The target is a gamma-glutamylcyclotransferase AIG2-like domain-containing protein from Actinomycetota.

Target sequence: MEKPPVFVYGTLKQGEKLFHHISHTVKEILPAYIEGTLYDTPFGYPLLVCGNAEDSPRITGTLLIPLDDLYDEMVRIIDVIEGEAGFSKELKEVTLESGSRLGAIVHCYHEPPPYAQPFYGTEWP

Starting antibody Fv, numbered sequentially along each chain: VH: QVQLKQSGPGLVQPSQSLSITCTVSGFSLTKYVFHWVRQSPGKGLEWLGVIDEEGNTLYNTPFTSRLSINKDNSKSQVFFKMNSLQSNDTAIYYCARGRVYRGELSIYWGQGTLVTVSA VL: DILLTQSPVILSVSPGERVSFSCRASQSARGQLHWYQQRTNGSPRLLIKYANTLDSGIPSRFSGSGSGTDFTLSINSVESEDIADYYCQQVFDYPRTFGAGTKLELK

In silico complex, binder last:
């Protein structure tokens, strides 16, 4: 996919604290699911450890589809925000409510950091 | 050991540009983000912007039209440029390293650069 | 922007006393608030990260508490080397913002 959309699961979701930085870039918001393990943090945001379809829980989030001429702006802003918190930018498959799967940018960890706390659920908060 | 060394103090005429170089050592520039903050008697500590490990930037809204932050990974340098300075831009300008890396937050500041804009 | 209000402006205490610094946010910063010390002619030095976590190398007489909108920095027994300005910074949203500072003086 030449310009994959962005999967968000925390403070960048519509209605959450940081969405206002990217709201002007959004064309469409779709419910979506990704395989991984969701953690809480003492910092007021969640942390996803990316997994695979076979062994990982399904985590609920949303897919942000940018306006065509604002794709680079959305990705740039998200990258700055997520990079400071130490997230890795990955291309992973997500599942839409239709059952369709597509590639999306996701910011996640490869393993839980020492401050990660158990989260008993599949959708933050 | 981690060090952020800033280029020296400057006297700037009104409407001219300011350039500051932050030279880093003791760590890989590609693993961290860098903030610029200034400190003045009138406004205290003011966050100006950030550049991430890939070179993406985010600026504080009042400065967006006149601020540019760049870096050169091969020289271990982060660059700050601000145009159209006025007397109320007189401040100490700091570069600072931030980011959670390998599960730990550490923040290191440069020594600061005093910039005086003549009245 | 999340505005931070620090109080008092000046704390004047004797060595060995316990002191507390207040920082109040105009909106919730949850736990994303740092405390800095700045000595005369020095750069800001990180003391407390994420409201309550001591940075490496900071003496244990410093502590932080609070969440949401109300945050406190404490020194349980002030020493002469603690003469400085103290600032809070929120890192929950952009722009990052700072309080105006509290000056600690010894009598």
């Amino acid at each position: 996919m030449e310009k994959p959309p962005v999967f968000v699961y925390g403070t960048l979701k519509q209605g959450e604290k940081l969405f206002h930085h990217i709201s002007h870039t959004v064309k469409e918001i779709l419910p979506a699911y990704i395989e991984g393990t969701l953690y809480d943090t003492p910092f007021g945001y969640p942390l996803l450890v990316c997994g695979n379809a076979e062994d990982s829980p399904r985590i609920t989030g949303t897919l942000l589809i940018p306006l065509d001429d604002l794709y680079d702006e959305m990705v740039r802003i998200i990258d700055v925000i997520e990079g400071e918190a130490g997230f890795s930018k990955e291309l992973k498959e997500v599942t839409l409510e239709s059952g369709s799967r597509l590639g999306a940018i996701v910011h996640c960890y490869h393993e839980p950091p020492p401050y990660a706390q158990p989260f008993y659920g599949t959708e933050w908060p | 050991q981690v060090q952020l060394k800033q280029s020296g103090p400057g006297l700037v005429q009104p409407s001219q540009s300011l350039s500051i170089t932050c030279t880093v050592s003791g760590f890989s520039l590609t693993k961290y983000v860098f903030h610029w903050v200034r400190q003045s008697p009138g406004k205290g500590l003011e966050w100006l912007g950030v550049i991430d490990e890939e070179g993406n930037t985010l600026y504080n809204t009042p400065f967006t039209s006149r601020l540019s932050i760049n870096k050169d990974n091969s020289k271990s340098q982060v660059f700050f440029k601000m145009n159209s300075l006025q007397s109320n831009d007189t401040a100490i300008y700091y570069c600072a390293r931030g980011r959670v890396y390998r599960g730990e937050l550490s923040i290191y500041w440069g020594q600061g650069t005093l910039v005086t804009v003549s009245a | 922007d999340i505005l931070l209000t620090q109080s008092p402006v000046i704390l004047s205490v004797s060595p060995g006393e316990r002191v507390s610094f207040s920082c109040r946010a105009s909106q919730s910063a949850r736990g994303q608030l740092h405390w800095y010390q700045q000595r005369t002619n020095g750069s800001p030095r990180l003391l407390i990260k994420y409201a309550n976590t001591l940075d490496s190398g900071i003496p244990s007489r410093f502590s932080g508490s609070g969440s949401g909108t109300d945050f406190t920095l404490s020194i349980n027994s002030v020493e002469s080397e603690d003469i400085a300005d103290y600032y809070c910074q929120q890192v929950f949203d952009y722009p990052r913002t700072f309080g105006a500072g509290t000056k600690l003086e010894l009598k």

All structures and outcomes described here are computed predictions, and none has been measured in an experiment.

What happens when heavy-chain Val100Pro is introduced into CDR-H3? The mutation is predicted to be damaging. Valine forms a backbone-to-backbone hydrogen bond with target Glu84 and rests against target Ala85, whereas proline keeps no lasting contact. Proline lacks an amide hydrogen and restricts the backbone, either of which could explain the lost bond. Valine stays.

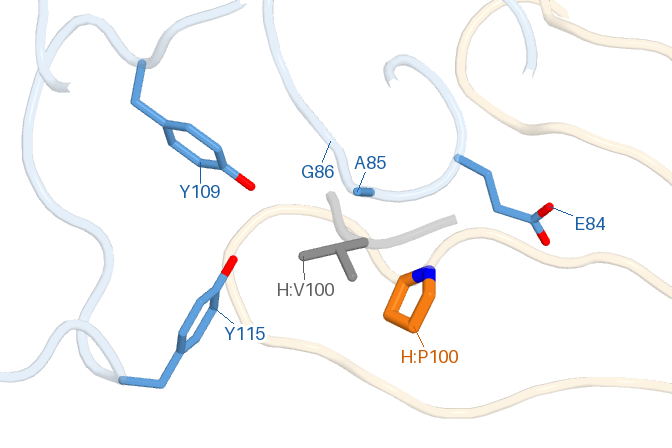
Heavy-chain Val100Pro near target Glu84, Ala85 and Gly86, with the old side chain in gray, the new one in orange and target residues in blue. These views use one predicted model apiece and draw its polar contacts as dashes; the text goes by what most predictions agree on, which may be fewer bonds.

How does light-chain Gln27Tyr, in CDR-L1, compare with the parent sequence? The calculation disfavors it. Glutamine hydrogen-bonds to target Lys17, while tyrosine only grazes it. A flexible amide probably meets the lysine more easily than a rigid ring does, and glutamine is retained.

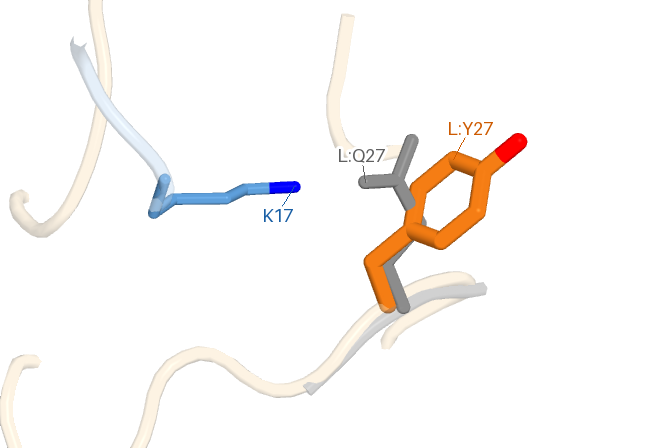
Light-chain Gln27Tyr beside target Lys17.

What is the effect of light-chain Tyr50Ile in CDR-L2? It is predicted to be severely damaging. Both residues lie against target Phe43, but the variant loses the hydrogen bond from heavy-chain Arg99 to the backbone of target Gly83. A flat ring may support Phe43, and the seating of the antibody as a whole, in a way that a branched aliphatic group cannot. Tyrosine remains.

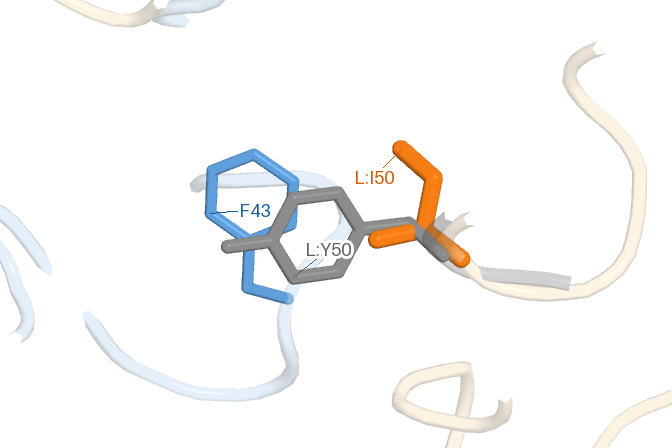
Light-chain Tyr50Ile beside target Phe43.

How does heavy-chain Val33His fare in CDR-H1? This variant is favored by the calculation. Valine touches only target Glu84, while histidine spans target Gly83 and Glu84, and heavy-chain Val100 gains contact with target Gly86. The larger, polar ring seems to fit this end of a target helix, where glycine leaves the backbone accessible. His33 joins the parent sequence.

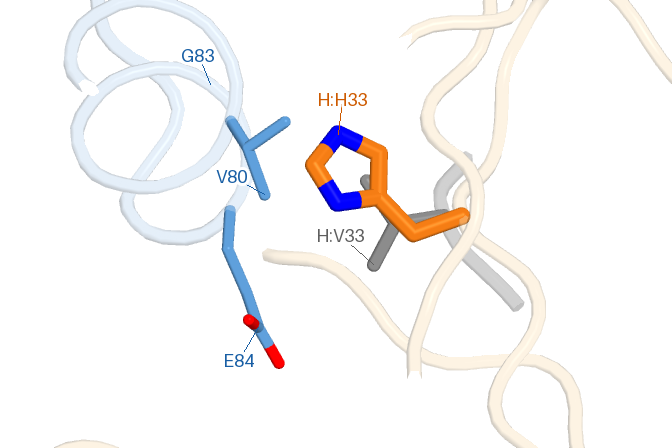
Heavy-chain Val33His with target Val80, Gly83 and Glu84.

What does light-chain Arg30Gln do in CDR-L1? It is predicted to be tolerated, with no real change. Glutamine still sits against target Gly44 but lacks arginine's hydrogen bond to that residue's backbone. Meanwhile, heavy-chain His33 gains hydrogen bonds to the backbone of target Val80 and Glu84. Either the arginine bond matters little or these gains offset it. The mutation is not carried forward.

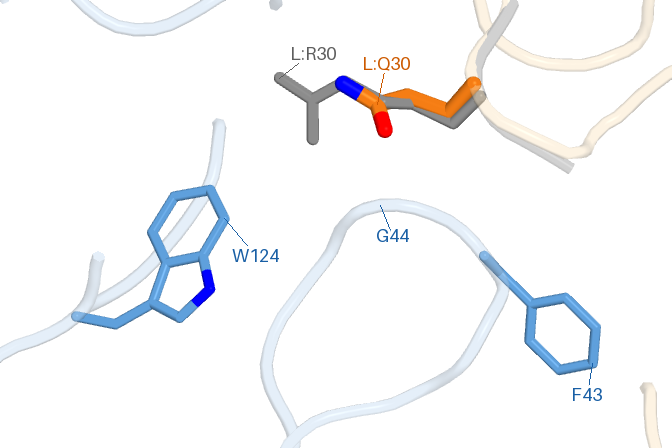
Light-chain Arg30Gln with target Phe43, Gly44 and Trp124.

What follows from heavy-chain Arg102Asn in CDR-H3? The mutation is predicted to be advantageous. Neither residue makes a persistent contact with the target, so the contacts do not explain the gain. An effect on loop shape or overall charge is possible but unproven. Asn102 enters the parent sequence.

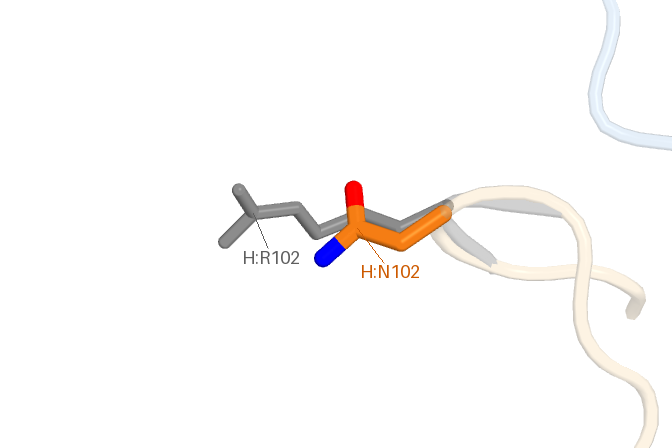
Heavy-chain Arg102Asn, with no target residue close enough to be drawn.

How is heavy-chain Leu58Phe, in CDR-H2, judged? It is disfavored by the calculation. Leucine nestles against target Val80, and phenylalanine keeps that contact while also reaching target His21. Touching more of the target is therefore no guarantee of improvement. The ring may crowd His21, a hydrogen-bonding partner of light-chain Asp93, although that is only an inference. Leucine is kept.

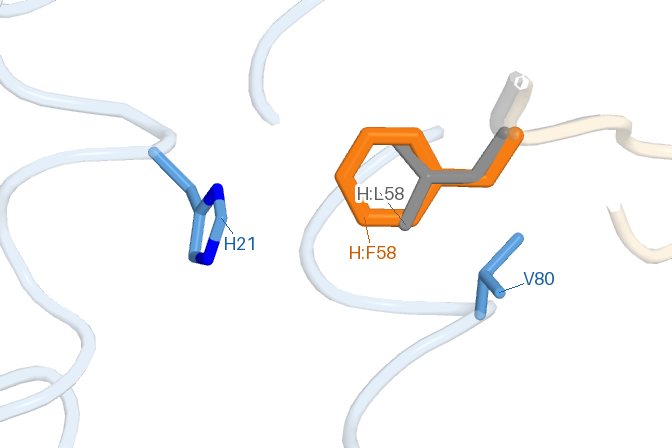
Heavy-chain Leu58Phe with target His21 and Val80.

What comes of heavy-chain Arg99Thr in CDR-H3? The calculation strongly disfavors this variant. Arginine hydrogen-bonds to the backbone of target Gly83 and lies along target Glu84, while threonine hardly reaches either. Heavy-chain His33 picks up hydrogen bonds to the backbone of target Val80 and Glu84, but these do not make up the loss. A long, positive donor plausibly suits the exposed carbonyls and partial negative charge at a helix's C-terminal end. Arg99 stays.

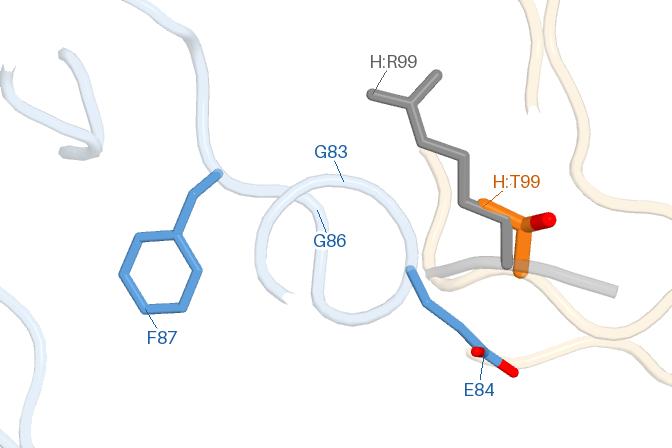
Heavy-chain Arg99Thr with target Gly83, Glu84, Gly86 and Phe87.

What happens with light-chain Asp93Leu in CDR-L3? It is predicted to be highly damaging. Aspartate contacts target Lys17 and Leu18 and hydrogen-bonds to target His20 and His21. The variant cannot be placed on the target with confidence, so its contacts are unknown. Leucine is roughly similar in shape but has no side-chain hydrogen-bonding groups, which suggests that polar chemistry matters here. Aspartate is retained.

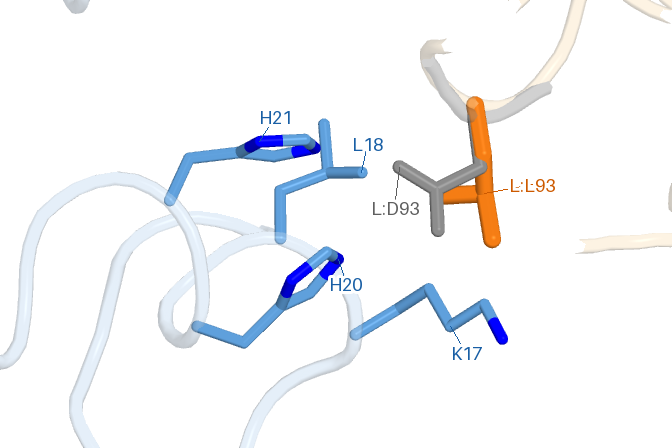
Light-chain Asp93Leu, laid onto the parent sequence's pose, with target Lys17, Leu18, His20 and His21.

How does light-chain Arg30Tyr perform in CDR-L1? The calculation favors it. Tyrosine gives up arginine's hydrogen bond to the backbone of target Gly44 but covers both target Phe43 and Gly44. Next door, light-chain Gly31 gains a backbone-to-backbone hydrogen bond with target Pro42. The gain comes despite target Lys17 losing its hydrogen bond with light-chain Gln27 and its packing with light-chain Asp93.

Since glutamine at position 30 made no difference, simply removing the charge is unlikely to be the reason. More probably, a broad ring fits the aromatic and glycine surface of the target. Tyr30 becomes part of the parent sequence.

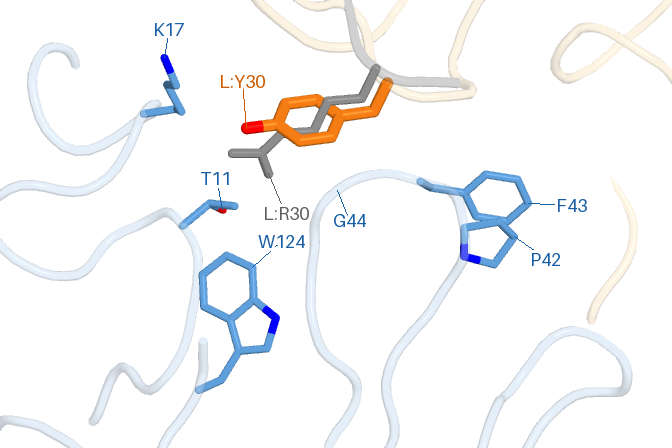
Light-chain Arg30Tyr with target Lys17, Pro42, Phe43, Gly44 and Trp124.

What is the result of light-chain Asp93Arg? This mutation is heavily disfavored by the calculation. In the current parent sequence, aspartate rests on target Leu18 and hydrogen-bonds to target His20 and His21. Arginine loses these interactions and only brushes target Lys17 and the histidines. A long, positive side chain seems a poor match for a site that takes a short acceptor and has a lysine nearby. Asp93 remains.

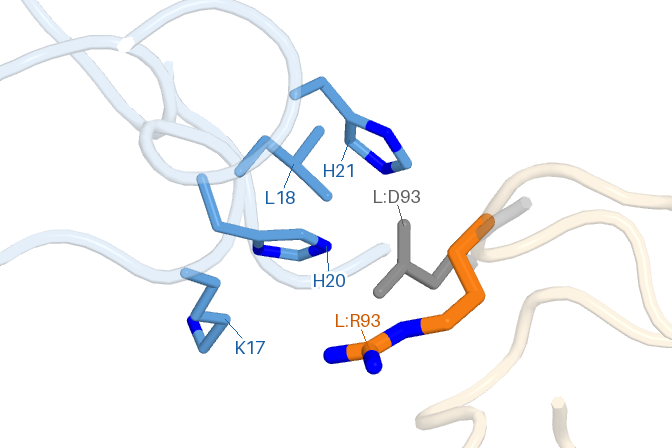
Light-chain Asp93Arg with target Lys17, Leu18, His20 and His21.

How does light-chain Asp93Tyr fare? It is predicted to be very damaging. The hydrogen bonds to target His20 and His21 disappear, and tyrosine makes only glancing contact with target Lys17 and Leu18. Its hydroxyl can hydrogen-bond, but probably sits too far from the backbone to stand in for the carboxylate. The parent sequence is unchanged.

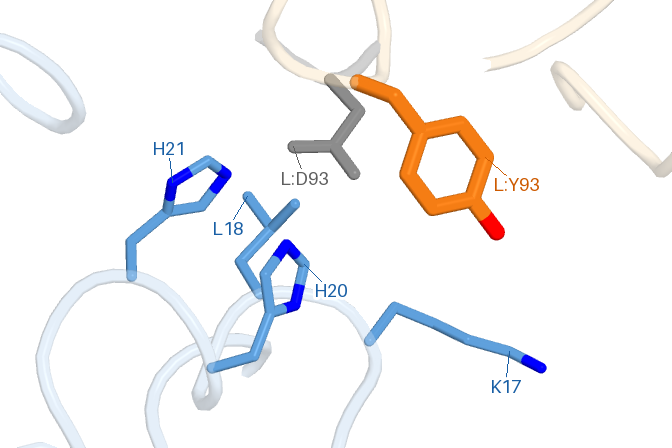
Light-chain Asp93Tyr with target Lys17, Leu18, His20 and His21.

What does light-chain Tyr94Glu do in CDR-L3? The variant is disfavored by the calculation. Tyrosine leans on target Ile81, while glutamate only skims it and target His20 and His21. Light-chain Arg96 gains contact with target Glu84, without rescuing the result. The likely costs are lost hydrophobic packing and a negative charge placed near Glu84. Tyrosine is kept.

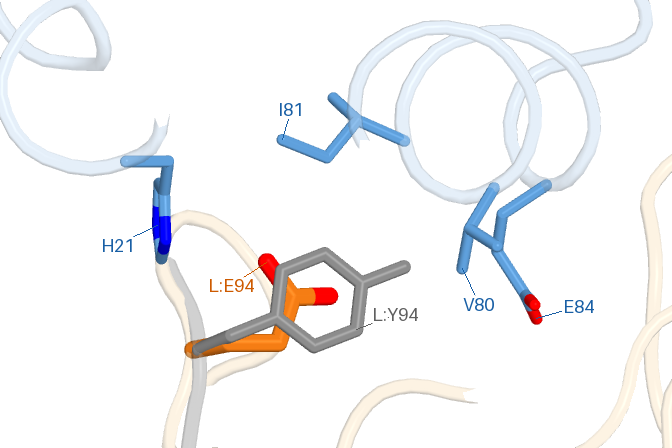
Light-chain Tyr94Glu with target His21, Val80, Ile81 and Glu84.

What is the effect of heavy-chain Thr57Lys in CDR-H2? It is predicted to be tolerated, bringing neither gain nor loss. Threonine has only marginal contact with target Arg76 and Val80, and lysine only marginal contact with Val80. The position appears too peripheral for this exchange to matter, and threonine stays.

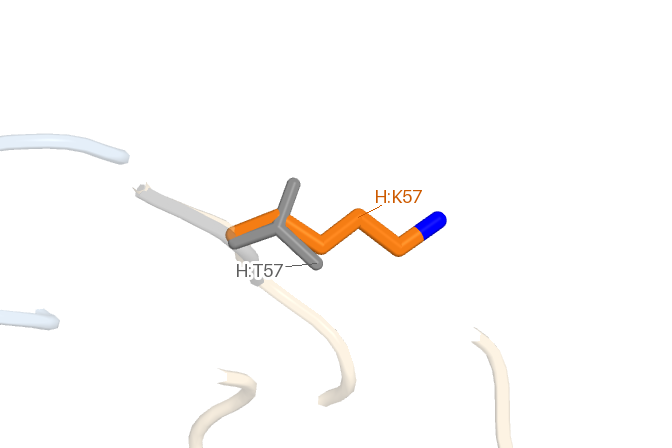
Heavy-chain Thr57Lys, with no target residue close enough to be drawn.

How does light-chain Gly31Ser, in CDR-L1, compare? The calculation finds it essentially neutral. Serine preserves glycine's backbone-to-backbone hydrogen bond with target Pro42, adds a side-chain bond to the same residue's backbone, and touches target Phe43. The extra contacts bring no net benefit, perhaps because they are offset by the cost of taking the hydroxyl out of water. Serine is not carried forward.

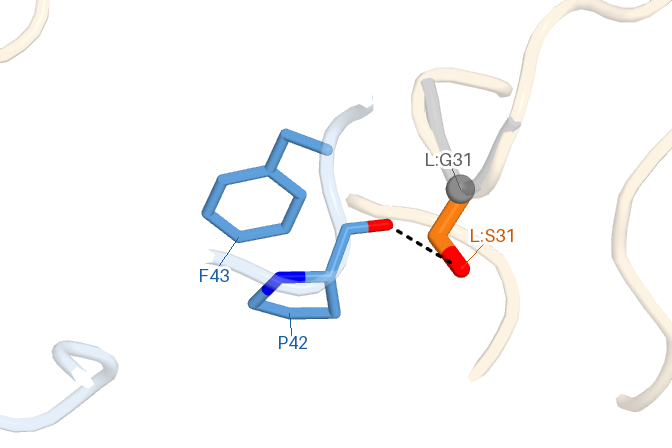
Light-chain Gly31Ser with target Pro42 and Phe43.

What happens with light-chain Asp93Asn? It is predicted to be severely damaging. Asparagine keeps the contact with target Leu18 and the hydrogen bond to target His21, but loses the bond to target His20. The residues are almost the same size, yet asparagine is uncharged and replaces an accepting oxygen with a donating amide group. Together with the leucine, arginine and tyrosine variants, this suggests that the site needs the carboxylate itself. Asp93 is retained.

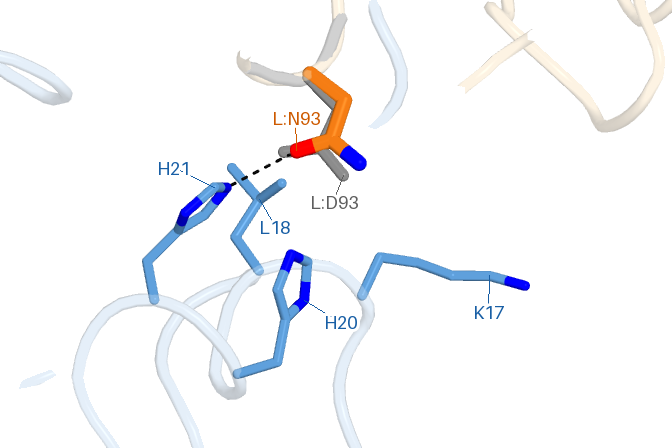
Light-chain Asp93Asn with target Lys17, Leu18, His20 and His21.

The best design overall carries heavy-chain Val33His, heavy-chain Arg102Asn and light-chain Arg30Tyr. The calculation strongly favors it over the starting antibody and models its interface with confidence.

Final sequence: VH: QVQLKQSGPGLVQPSQSLSITCTVSGFSLTKYHFHWVRQSPGKGLEWLGVIDEEGNTLYNTPFTSRLSINKDNSKSQVFFKMNSLQSNDTAIYYCARGRVYNGELSIYWGQGTLVTVSA VL: DILLTQSPVILSVSPGERVSFSCRASQSAYGQLHWYQQRTNGSPRLLIKYANTLDSGIPSRFSGSGSGTDFTLSINSVESEDIADYYCQQVFDYPRTFGAGTKLELK

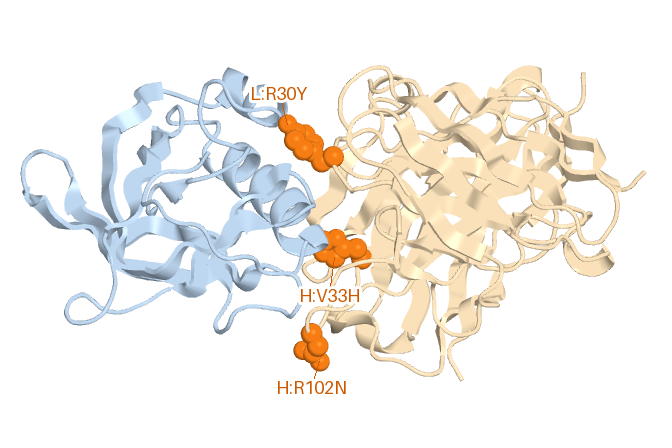
The whole final complex, with the target in pale blue, the antibody in pale orange and the side chains that differ from the start as orange spheres.

What, then, does this target want from a binder? At target His20 and His21, the predictions favor a short carboxylate, supplied by light-chain Asp93. Around target Gly83 to Gly86, they favor the long donor of heavy-chain Arg99, the polar ring of heavy-chain His33 and the backbone hydrogen bond of heavy-chain Val100. At target Phe43 and Gly44, they favor aromatic rings at light-chain positions 30 and 50, with the backbone of light-chain residue 31 meeting target Pro42. Target Val80 and Ile81 suit hydrophobic packing from heavy-chain Leu58 and light-chain Tyr94. Heavy-chain Asn102 is also preferred, for reasons the contacts do not reveal.

Heavy-chain His35, Asp52 and Asn56 and light-chain Gln32 and Phe92 complete the modelled interface, but were never varied. Heavy-chain position 57 tolerates lysine, and light-chain position 31 tolerates serine.

The predictions argue most strongly against replacing light-chain Asp93, even with asparagine, shortening heavy-chain Arg99, or removing the ring of light-chain Tyr50. They also disfavor proline at heavy-chain 100, phenylalanine at heavy-chain 58, glutamate at light-chain 94 and, at least while light-chain Gln27 bonds to target Lys17, tyrosine in its place. Throughout, they favor side chains whose size and chemistry match the site over those that merely add contacts.